# Reading a minibinder interface on a Legionella DUF3757 protein

The starting design was a 74-residue helical minibinder that rested its fourth helix along a DUF3757 domain-containing protein from Legionella, mostly against loops.

Target sequence: MNNWRLVPGLFFIIFSTFVQAKLYTLACPKQINRTEHINNSQDNWETLPDIPNNFLNGVSFYSGHPKKGVSLRPNSIKKNMAKWTFSGKETIYIVCEYNQTGIKLAQPLAKKTSQCTVDYNPYLKTNDGFLPEKIQCTN

Starting binder: MDKDFKELRKLLKKLDKDDPKDLKKIKKELRKINKKLGYSIDEMIEKLKKQGFTKKEINELIGYLYEAQSEERQ

In silico complex, binder last:
């Protein structure tokens, strides 16, 4: 029964229960630039600093902050795509991983995010798979 | 220098970063090498080091490879 104009109270109820999932995108930076130095002095030794670039190598999701939280496995994996579904009880963090460094980039996902998909580029191999290229989430 | 990388060196040496034709040639060569050899990014970096490319050159070339492969999927 589609009587939108004839039953204002029903329209209000439908409008109140109508929750629309919103698709949003994220992107890991393709590379990061860092400076190296030694925090403790080394008497009689000269530091020859380097300016390495580190290139995107992977992406992961954590339930809770990555320092304390748990890395999540994807719920499904297809040829060039992985999908994560989330309970909505904890803040989920996206973590971007880079080659030849322990430095990672992390940010929380938008509140009420229920799932993310990662599309991988099959023409760019990383250490553990393929380059994550498109990250789409639903909140 | 390995035959696969001689053309890449030549193109990089002549690169005018303001000329999109020059950059397109380097990206095409990088796609060719990547498809032929099937290296991971870390393996490509190591190979470029052994071929005598500088750190700066390697960083630029890997960046161009990422761009080239993303454009190919379009």
């Amino acid at each position: 029964m589609n009587n939108w104009r004839l039953v204002p109270g029903l329209f209000f109820i439908i409008f109140s229960t109508f929750v629309q999932a919103k698709l949003y995108t994220l992107a890991c930076p393709k590379q990061i630039n860092r400076t190296e130095h030694i925090n403790n002095s080394q008497d009689n030794w000269e530091t020859l600093p380097d300016i390495p670039n580190n290139f995107l190598n992977g992406v992961s999701f954590y339930s809770g902050h990555p320092k304390k939280g748990v890395s999540l496995r994807p719920n499904s994996i297809k040829k060039n795509m992985a999908k994560w579904t989330f309970s909505g009880k904890e803040t989920i963090y996206i973590v971007c991983e880079y080659n030849q460094t322990g430095i990672k980039l992390a940010q929380p996902l938008a509140k009420k995010t229920s799932q993310c998909t990662v599309d991988y580029n099959p023409y760019l191999k990383t250490n553990d798979g393929f380059l994550p290229e498109k990250i789409q989430c639903t909140n | 220098m390995d035959k696969d990388f001689k053309e890449l060196r030549k193109l990089l040496k002549k690169l005018d970063k303001d000329d999109p034709k020059d950059l397109k040639k380097i990206k095409k060569e990088l796609r060719k090498i990547n498809k032929k050899l099937g290296y991971s990014i870390d393996e490509m970096i190591e190979k470029l080091k052994k071929q005598g490319f500088t750190k700066k050159e390697i960083n630029e070339l890997i960046g161009y490879l990422y761009e080239a492969q993303s454009e190919e999927r379009q």

On helix 4, Ile62, Leu65 and Tyr66 covered a hydrophobic patch formed by target Phe55, Leu56, Leu124 and Leu131. Further along, binder Gln69 and Arg73 met the target loop around Tyr123. Binder Gly38 and Ile41, around the start of helix 3, hydrogen-bonded through their backbones to target Lys125.

All structures and outcomes here came from computation, and no affinity was measured. Each step mutated the parent, meaning the best binder up to that point.

## Around target Leu124 and Lys125

Incorporating L65F did not alter predicted affinity. Phenylalanine lay against target Leu124 as leucine had, so the larger ring apparently offered no advantage, and the parent kept Leu65.

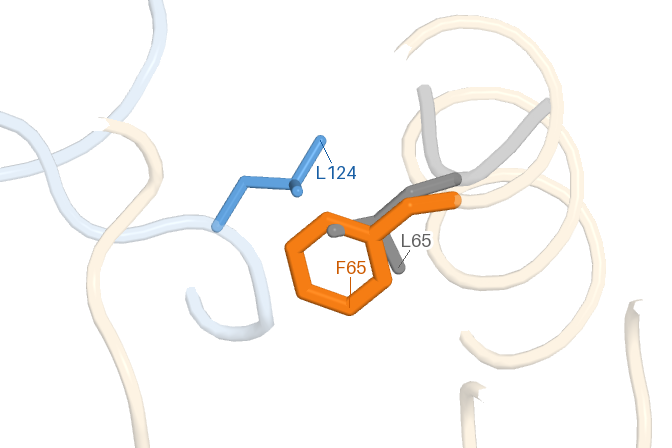
L65F beside target Leu124, with the old side chain in gray, the new one in orange and target residues in blue. These views use one predicted model apiece and draw its polar contacts as dashes; some don't hold up in repeat predictions, and the text doesn't count them.

Introducing Q69F gave no real shift in modelled binding. The ring took over glutamine's contacts with target Tyr123 and Leu124, while target Phe55 exchanged binder Tyr66 for Ile45 as a partner. Gln69 stayed.

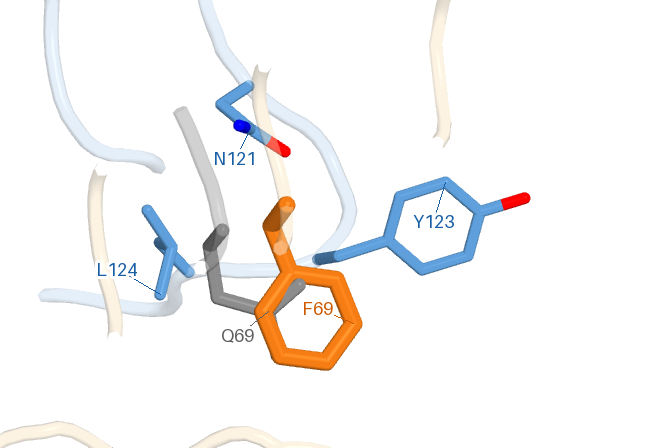
Q69F with target Asn121, Tyr123 and Leu124.

Computed against the parent, L65K was flat for binding and was set aside. Lysine still touched target Leu124, probably because its long hydrocarbon stem can stand in for leucine while the charged tip reaches water.

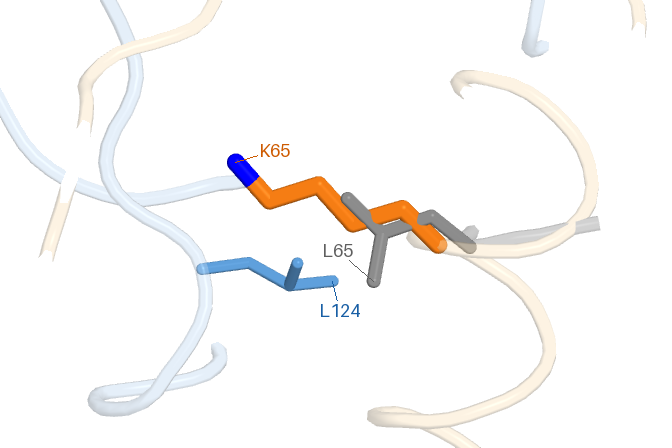
L65K beside target Leu124.

G38A left the predicted stability of the complex unchanged. This binder loop position bonded to target Lys125 through its backbone, which alanine did too. Glycine was retained.

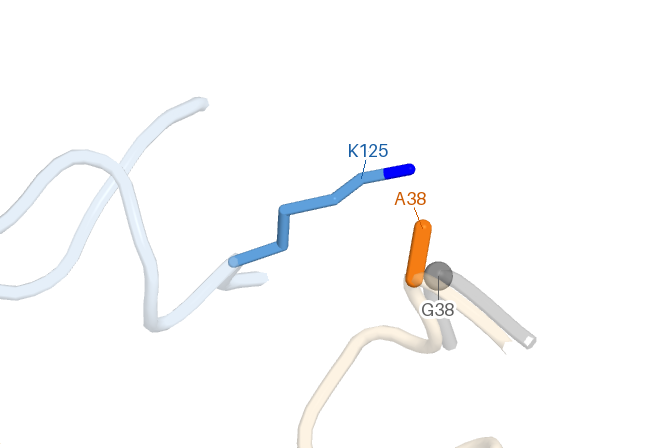
G38A beside target Lys125.

## Along helix 4 and the start of helix 3

With K55N+Q69M+E72L, the binder was expected to bind far more tightly, and this became the parent. Binder Lys55 had only grazed target Asp50 and Ile51. The shorter Asn55 settled against both and against target Asn53, hydrogen-bonding to Asp50, to the Ile51 backbone and, through its own backbone, to Asn53.

At the other end, Met69 kept glutamine's packing against target Tyr123 and Leu124 and added a backbone hydrogen bond to target Asn121. Leu72 also reached that Tyr123, where Glu72 had lacked a steady partner. Nonpolar side chains plausibly suited the aromatic ring, but no single mutation can take the credit.

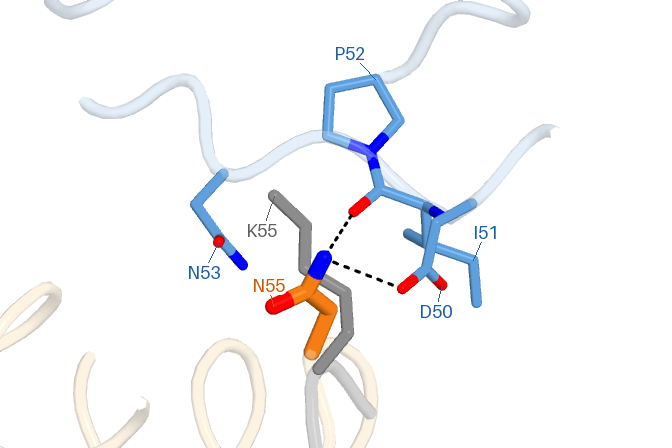
K55N with target Asp50, Ile51, Pro52 and Asn53.

Incorporating N59Y+I62T+M69V sharply reduced predicted affinity, so the set was dropped. Binder Asn59 had hydrogen-bonded to target Asn53 and the Pro52 backbone, whereas tyrosine only brushed target Gln31 and Asn33. Thr62 and Val69 kept their predecessors' partners, but both are smaller, beta-branched and less at home in a helix. Any of these changes could have contributed.

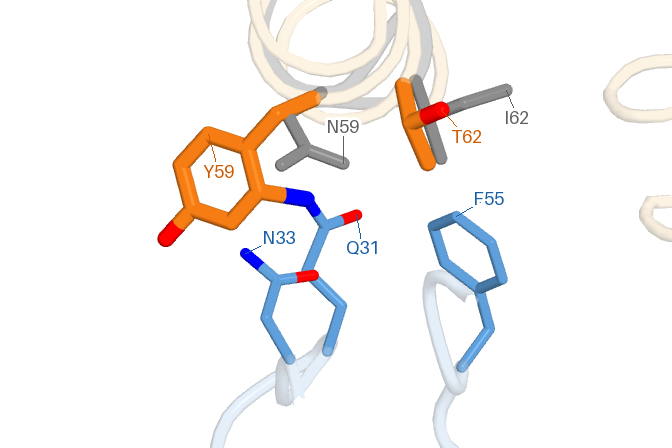
N59Y+I62T with target Gln31, Asn33 and Phe55, the old binder laid onto the new pose.

Introducing I41E brought a steep decline in modelled binding, and Ile41 stayed. The backbone bond to target Lys125 survived, though binder Asp42 lost hydrogen bonds to target Asn99 and Gln100. The position lay near the hydrophobic patch, so the likely cost was putting a carboxylate in greasy surroundings.

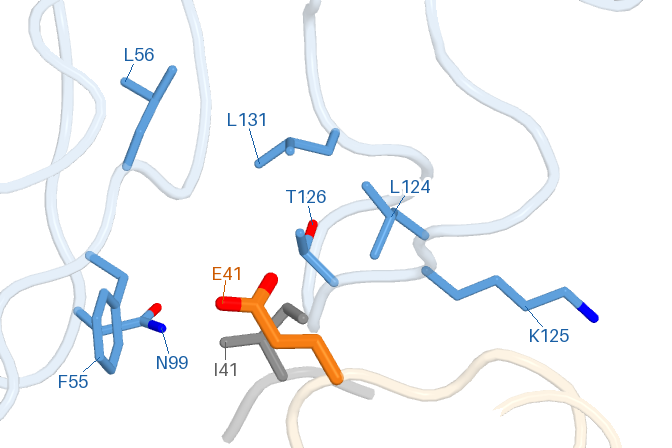
I41E with target Phe55, Leu56, Asn99, Leu124, Lys125, Thr126 and Leu131.

Computed against the parent, N59D was negative for binding and was discarded. Aspartate still bonded to target Asn53 but lost the target's Pro52 backbone and Phe55. Unlike asparagine, its side chain cannot donate a hydrogen bond, and its charge may have been costly to shield from water here.

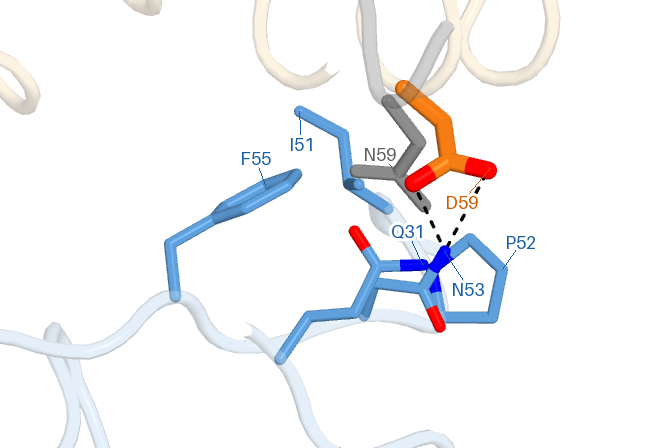
N59D with target Gln31, Ile51, Pro52, Asn53 and Phe55.

L65D strongly destabilized the predicted complex and was not kept. Aspartate hardly reached target Leu124. Leucine, phenylalanine and lysine had all packed there, suggesting that the position needed enough hydrocarbon, in any of several shapes.

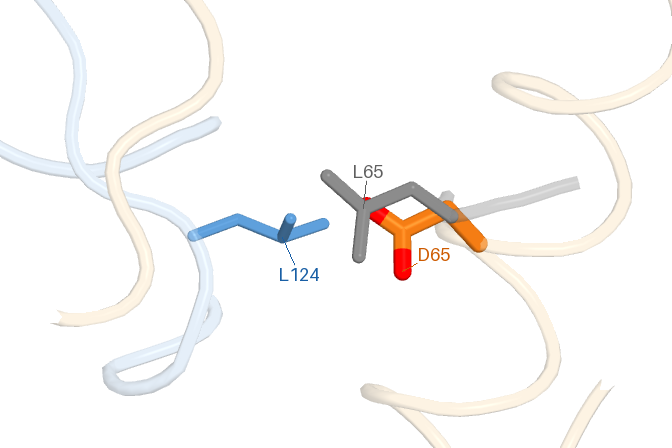
L65D beside target Leu124.

## The surface from target Tyr123 to Glu133

With R73F, the binder was expected to bind more tightly, and the mutation joined the parent. Arginine had formed salt bridges with target Asp119 and Glu133 and a hydrogen bond to the target's Tyr120 backbone. Phenylalanine gave these up and lay against target Asn121, Pro122 and Glu133. Exposed salt bridges compete with water and often earn little, so a flat, less flexible side chain may have served better.

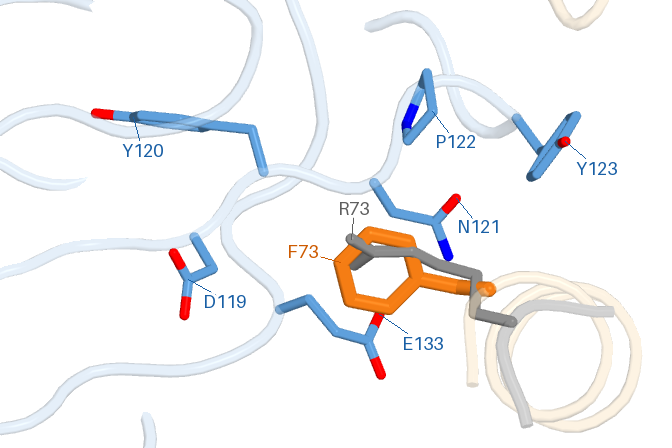
R73F with target Asp119, Tyr120, Asn121, Pro122, Tyr123 and Glu133.

Incorporating Y66D reduced predicted affinity, so Tyr66 stayed. Its ring had spanned target Lys30, Phe55, Leu124 and Leu131. Aspartate made a salt bridge to that lysine, but gave up the packing and sat near the like charge of target Glu133, apparently a poor trade.

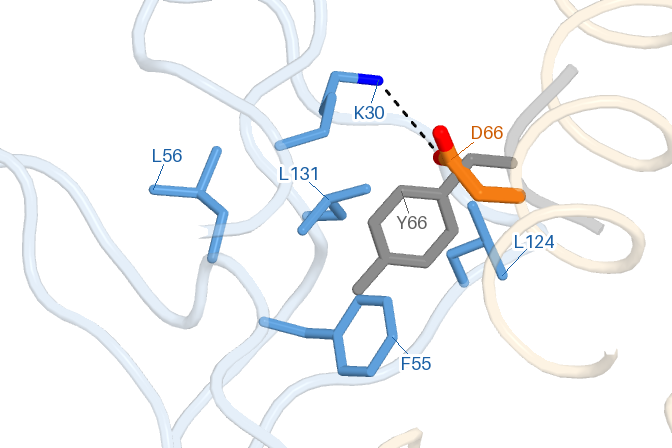
Y66D with target Lys30, Phe55, Leu56, Leu124 and Leu131.

Introducing Y39F produced no shift in modelled binding, and the parent stood. Binder Tyr39 had touched target Tyr123 and shared a backbone bond with target Lys125, which phenylalanine merely skimmed. New hydrogen bonds from binder Ser40 and Asp42 may have compensated.

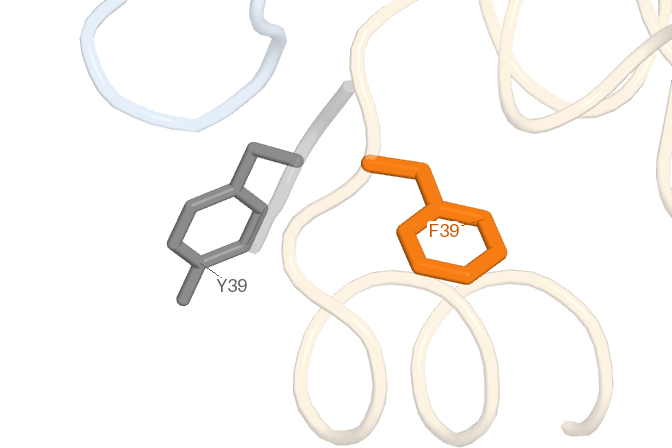
Y39F, with the old binder laid onto the new pose and no target residue close enough to draw.

Computed against the parent, M69F was strongly negative for binding, and Met69 remained. Both residues touched target Tyr123 and Leu124 and bonded to target Asn121, so the contacts did not explain the loss. Phenylalanine had matched glutamine earlier, but flexible methionine may have fitted this parent better than a rigid ring could.

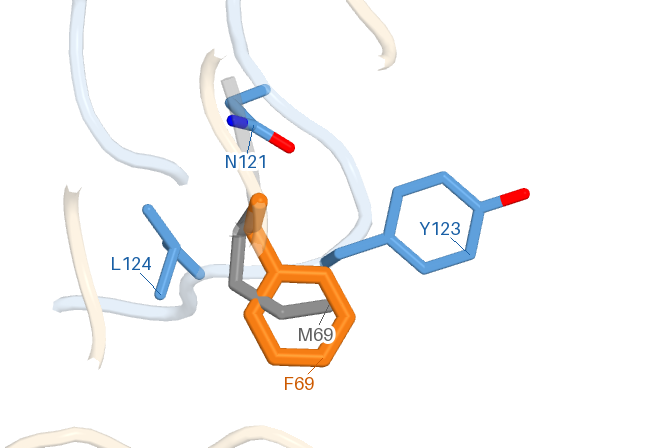
M69F with target Asn121, Tyr123 and Leu124.

## Around target Asn53 and Phe55, and the flanking binder helices

N59Y alone left the predicted complex about as stable and was not adopted. Tyrosine traded hydrogen bonds with target Pro52 and Asn53 for packing against target Gln31 and Asn53, plus a backbone bond to Gln31. This cast suspicion on I62T or M69V in the earlier combination, although the parent had since changed.

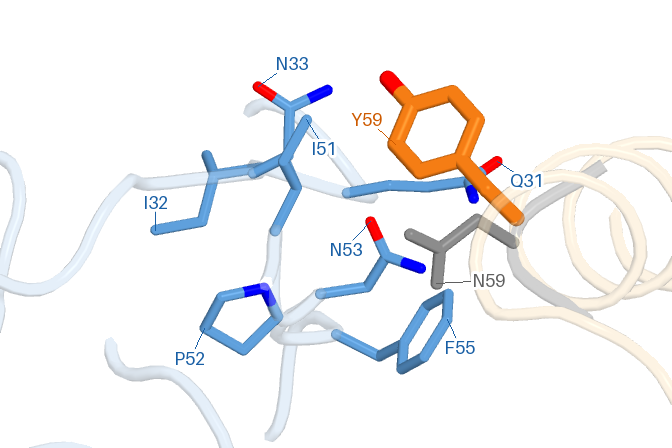
N59Y with nearby target residues including Gln31, Pro52, Asn53 and Phe55.

With Y39W+I58Y+Y66W, the binder was expected to bind far less tightly, and none was carried forward. Trp39 kept tyrosine's contacts, Tyr58 reached target Ile51, and Trp66 gained target Leu56 but lost Leu124. Binder Asn55 also lost its hydrogen bond to target Asp50. The added bulk may have disturbed the fit, but the blame could not be assigned to one ring.

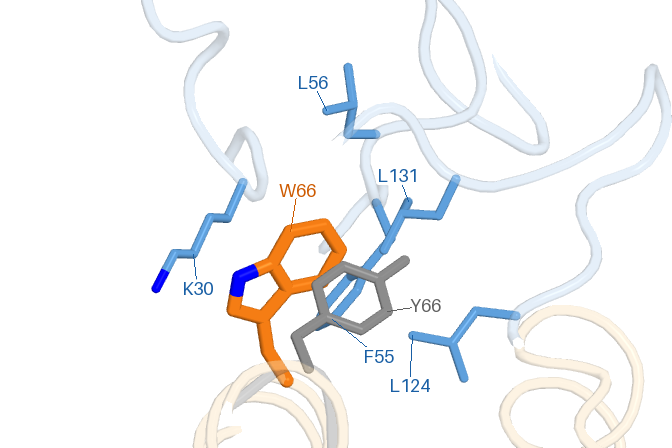
Y66W with target Lys30, Phe55, Leu56, Leu124 and Leu131.

Incorporating N59V did not alter predicted affinity, leaving the parent in place. Valine rested against target Asn53 without asparagine's hydrogen bonds, suggesting that these were dispensable and that aspartate's problem had been its charge.

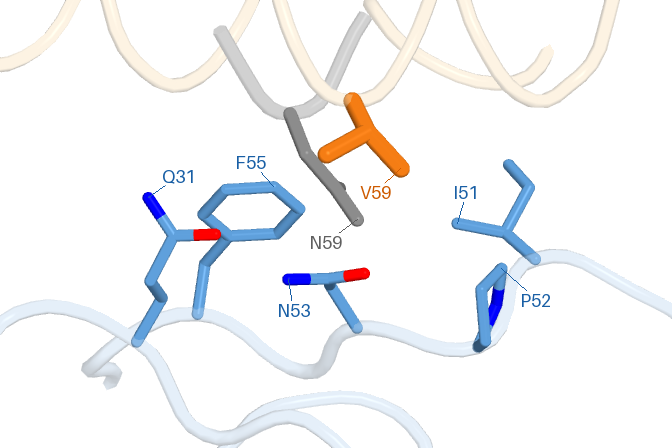
N59V with target Gln31, Ile51, Pro52, Asn53 and Phe55.

Introducing D42N gave no change in modelled binding, so Asp42 stayed. In this parent, aspartate only brushed target Asn99 and Asn127. Asparagine hydrogen-bonded to the latter, perhaps gaining little over a bond to water.

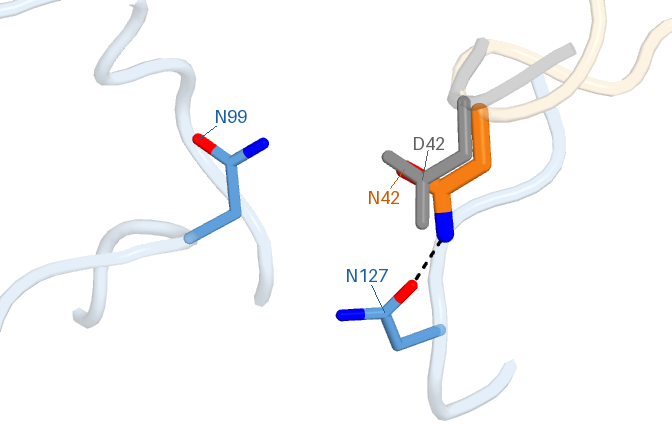
D42N with target Asn99 and Asn127.

Computed against the parent, N59S was positive for binding and was carried forward. Serine kept a hydrogen bond to target Asn53 and nestled against it and Pro52, giving up the Pro52 backbone bond and contact with target Phe55. Elsewhere, binder Ser40 gained a hydrogen bond to target Asn127, and binder Asp42 to target Asn99 and Gln100. A small, neutral polar group may have let the helix seat more comfortably.

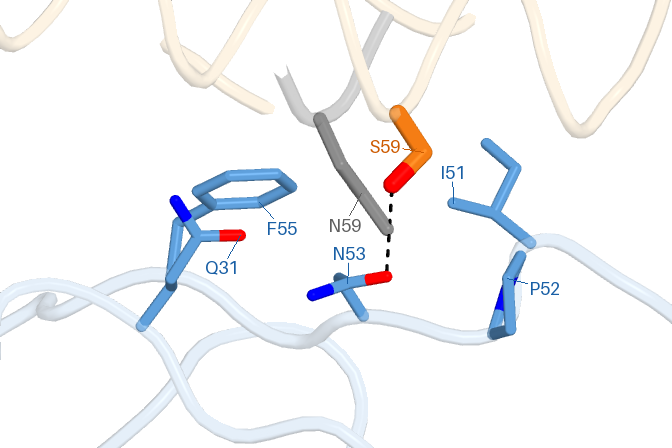
N59S with target Gln31, Ile51, Pro52, Asn53 and Phe55.

R31I destabilized the predicted complex, and Arg31 was retained. Neither residue at this helix 2 position steadily touched the target, so direct contacts offered no explanation. Binder Gly38, Ser40 and Asp42 lost hydrogen bonds while Tyr39 gained contacts, hinting at an indirect effect on the loop.

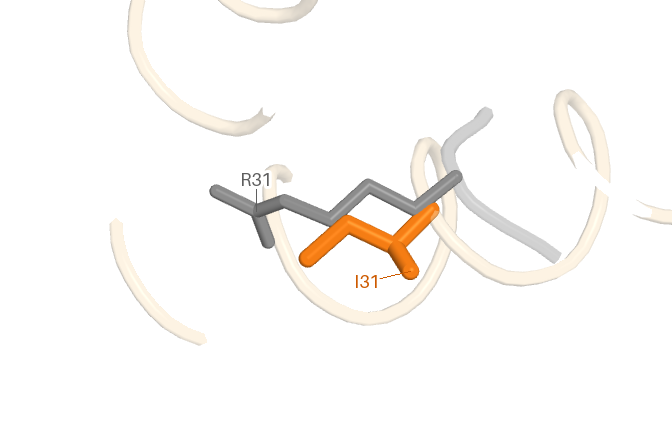
R31I, with no target residue close enough to draw.

## What this target wants from a binder

The best design carried K55N+N59S+Q69M+E72L+R73F. It was predicted to bind far better than the start, with a confidently modelled interface.

Final binder: MDKDFKELRKLLKKLDKDDPKDLKKIKKELRKINKKLGYSIDEMIEKLKKQGFTNKEISELIGYLYEAMSELFQ

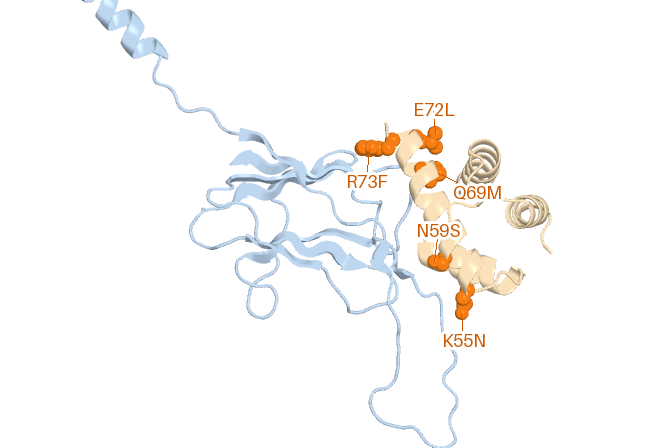
The final complex, with the target in pale blue, the binder in pale orange and side chains that differ from the start as orange spheres.

The predictions favored a hydrophobic center, with binder Ile41, Ile62, Leu65 and Tyr66 over the patch around target Phe55 and Leu124. Position 65 tolerated several side chains with enough hydrocarbon. Against the target loop from Asn121 to Leu124, they favored nonpolar Met69, Leu72 and Phe73, though only Phe73 was introduced alone. Against the target stretch from Asp50 to Asn53, they favored compact, neutral polar residues: Ser59 and, as part of a combination, Asn55. Binder Gly38, Ser40 and Asp42 supplied a shifting rim of hydrogen bonds.

The changes to avoid, by these predictions, were acidic residues at binder positions 41, 59, 65 and 66, phenylalanine in place of Met69, and isoleucine in place of Arg31. The combination that shrank positions 62 and 69 also fared badly, as did enlarging 39, 58 and 66 together.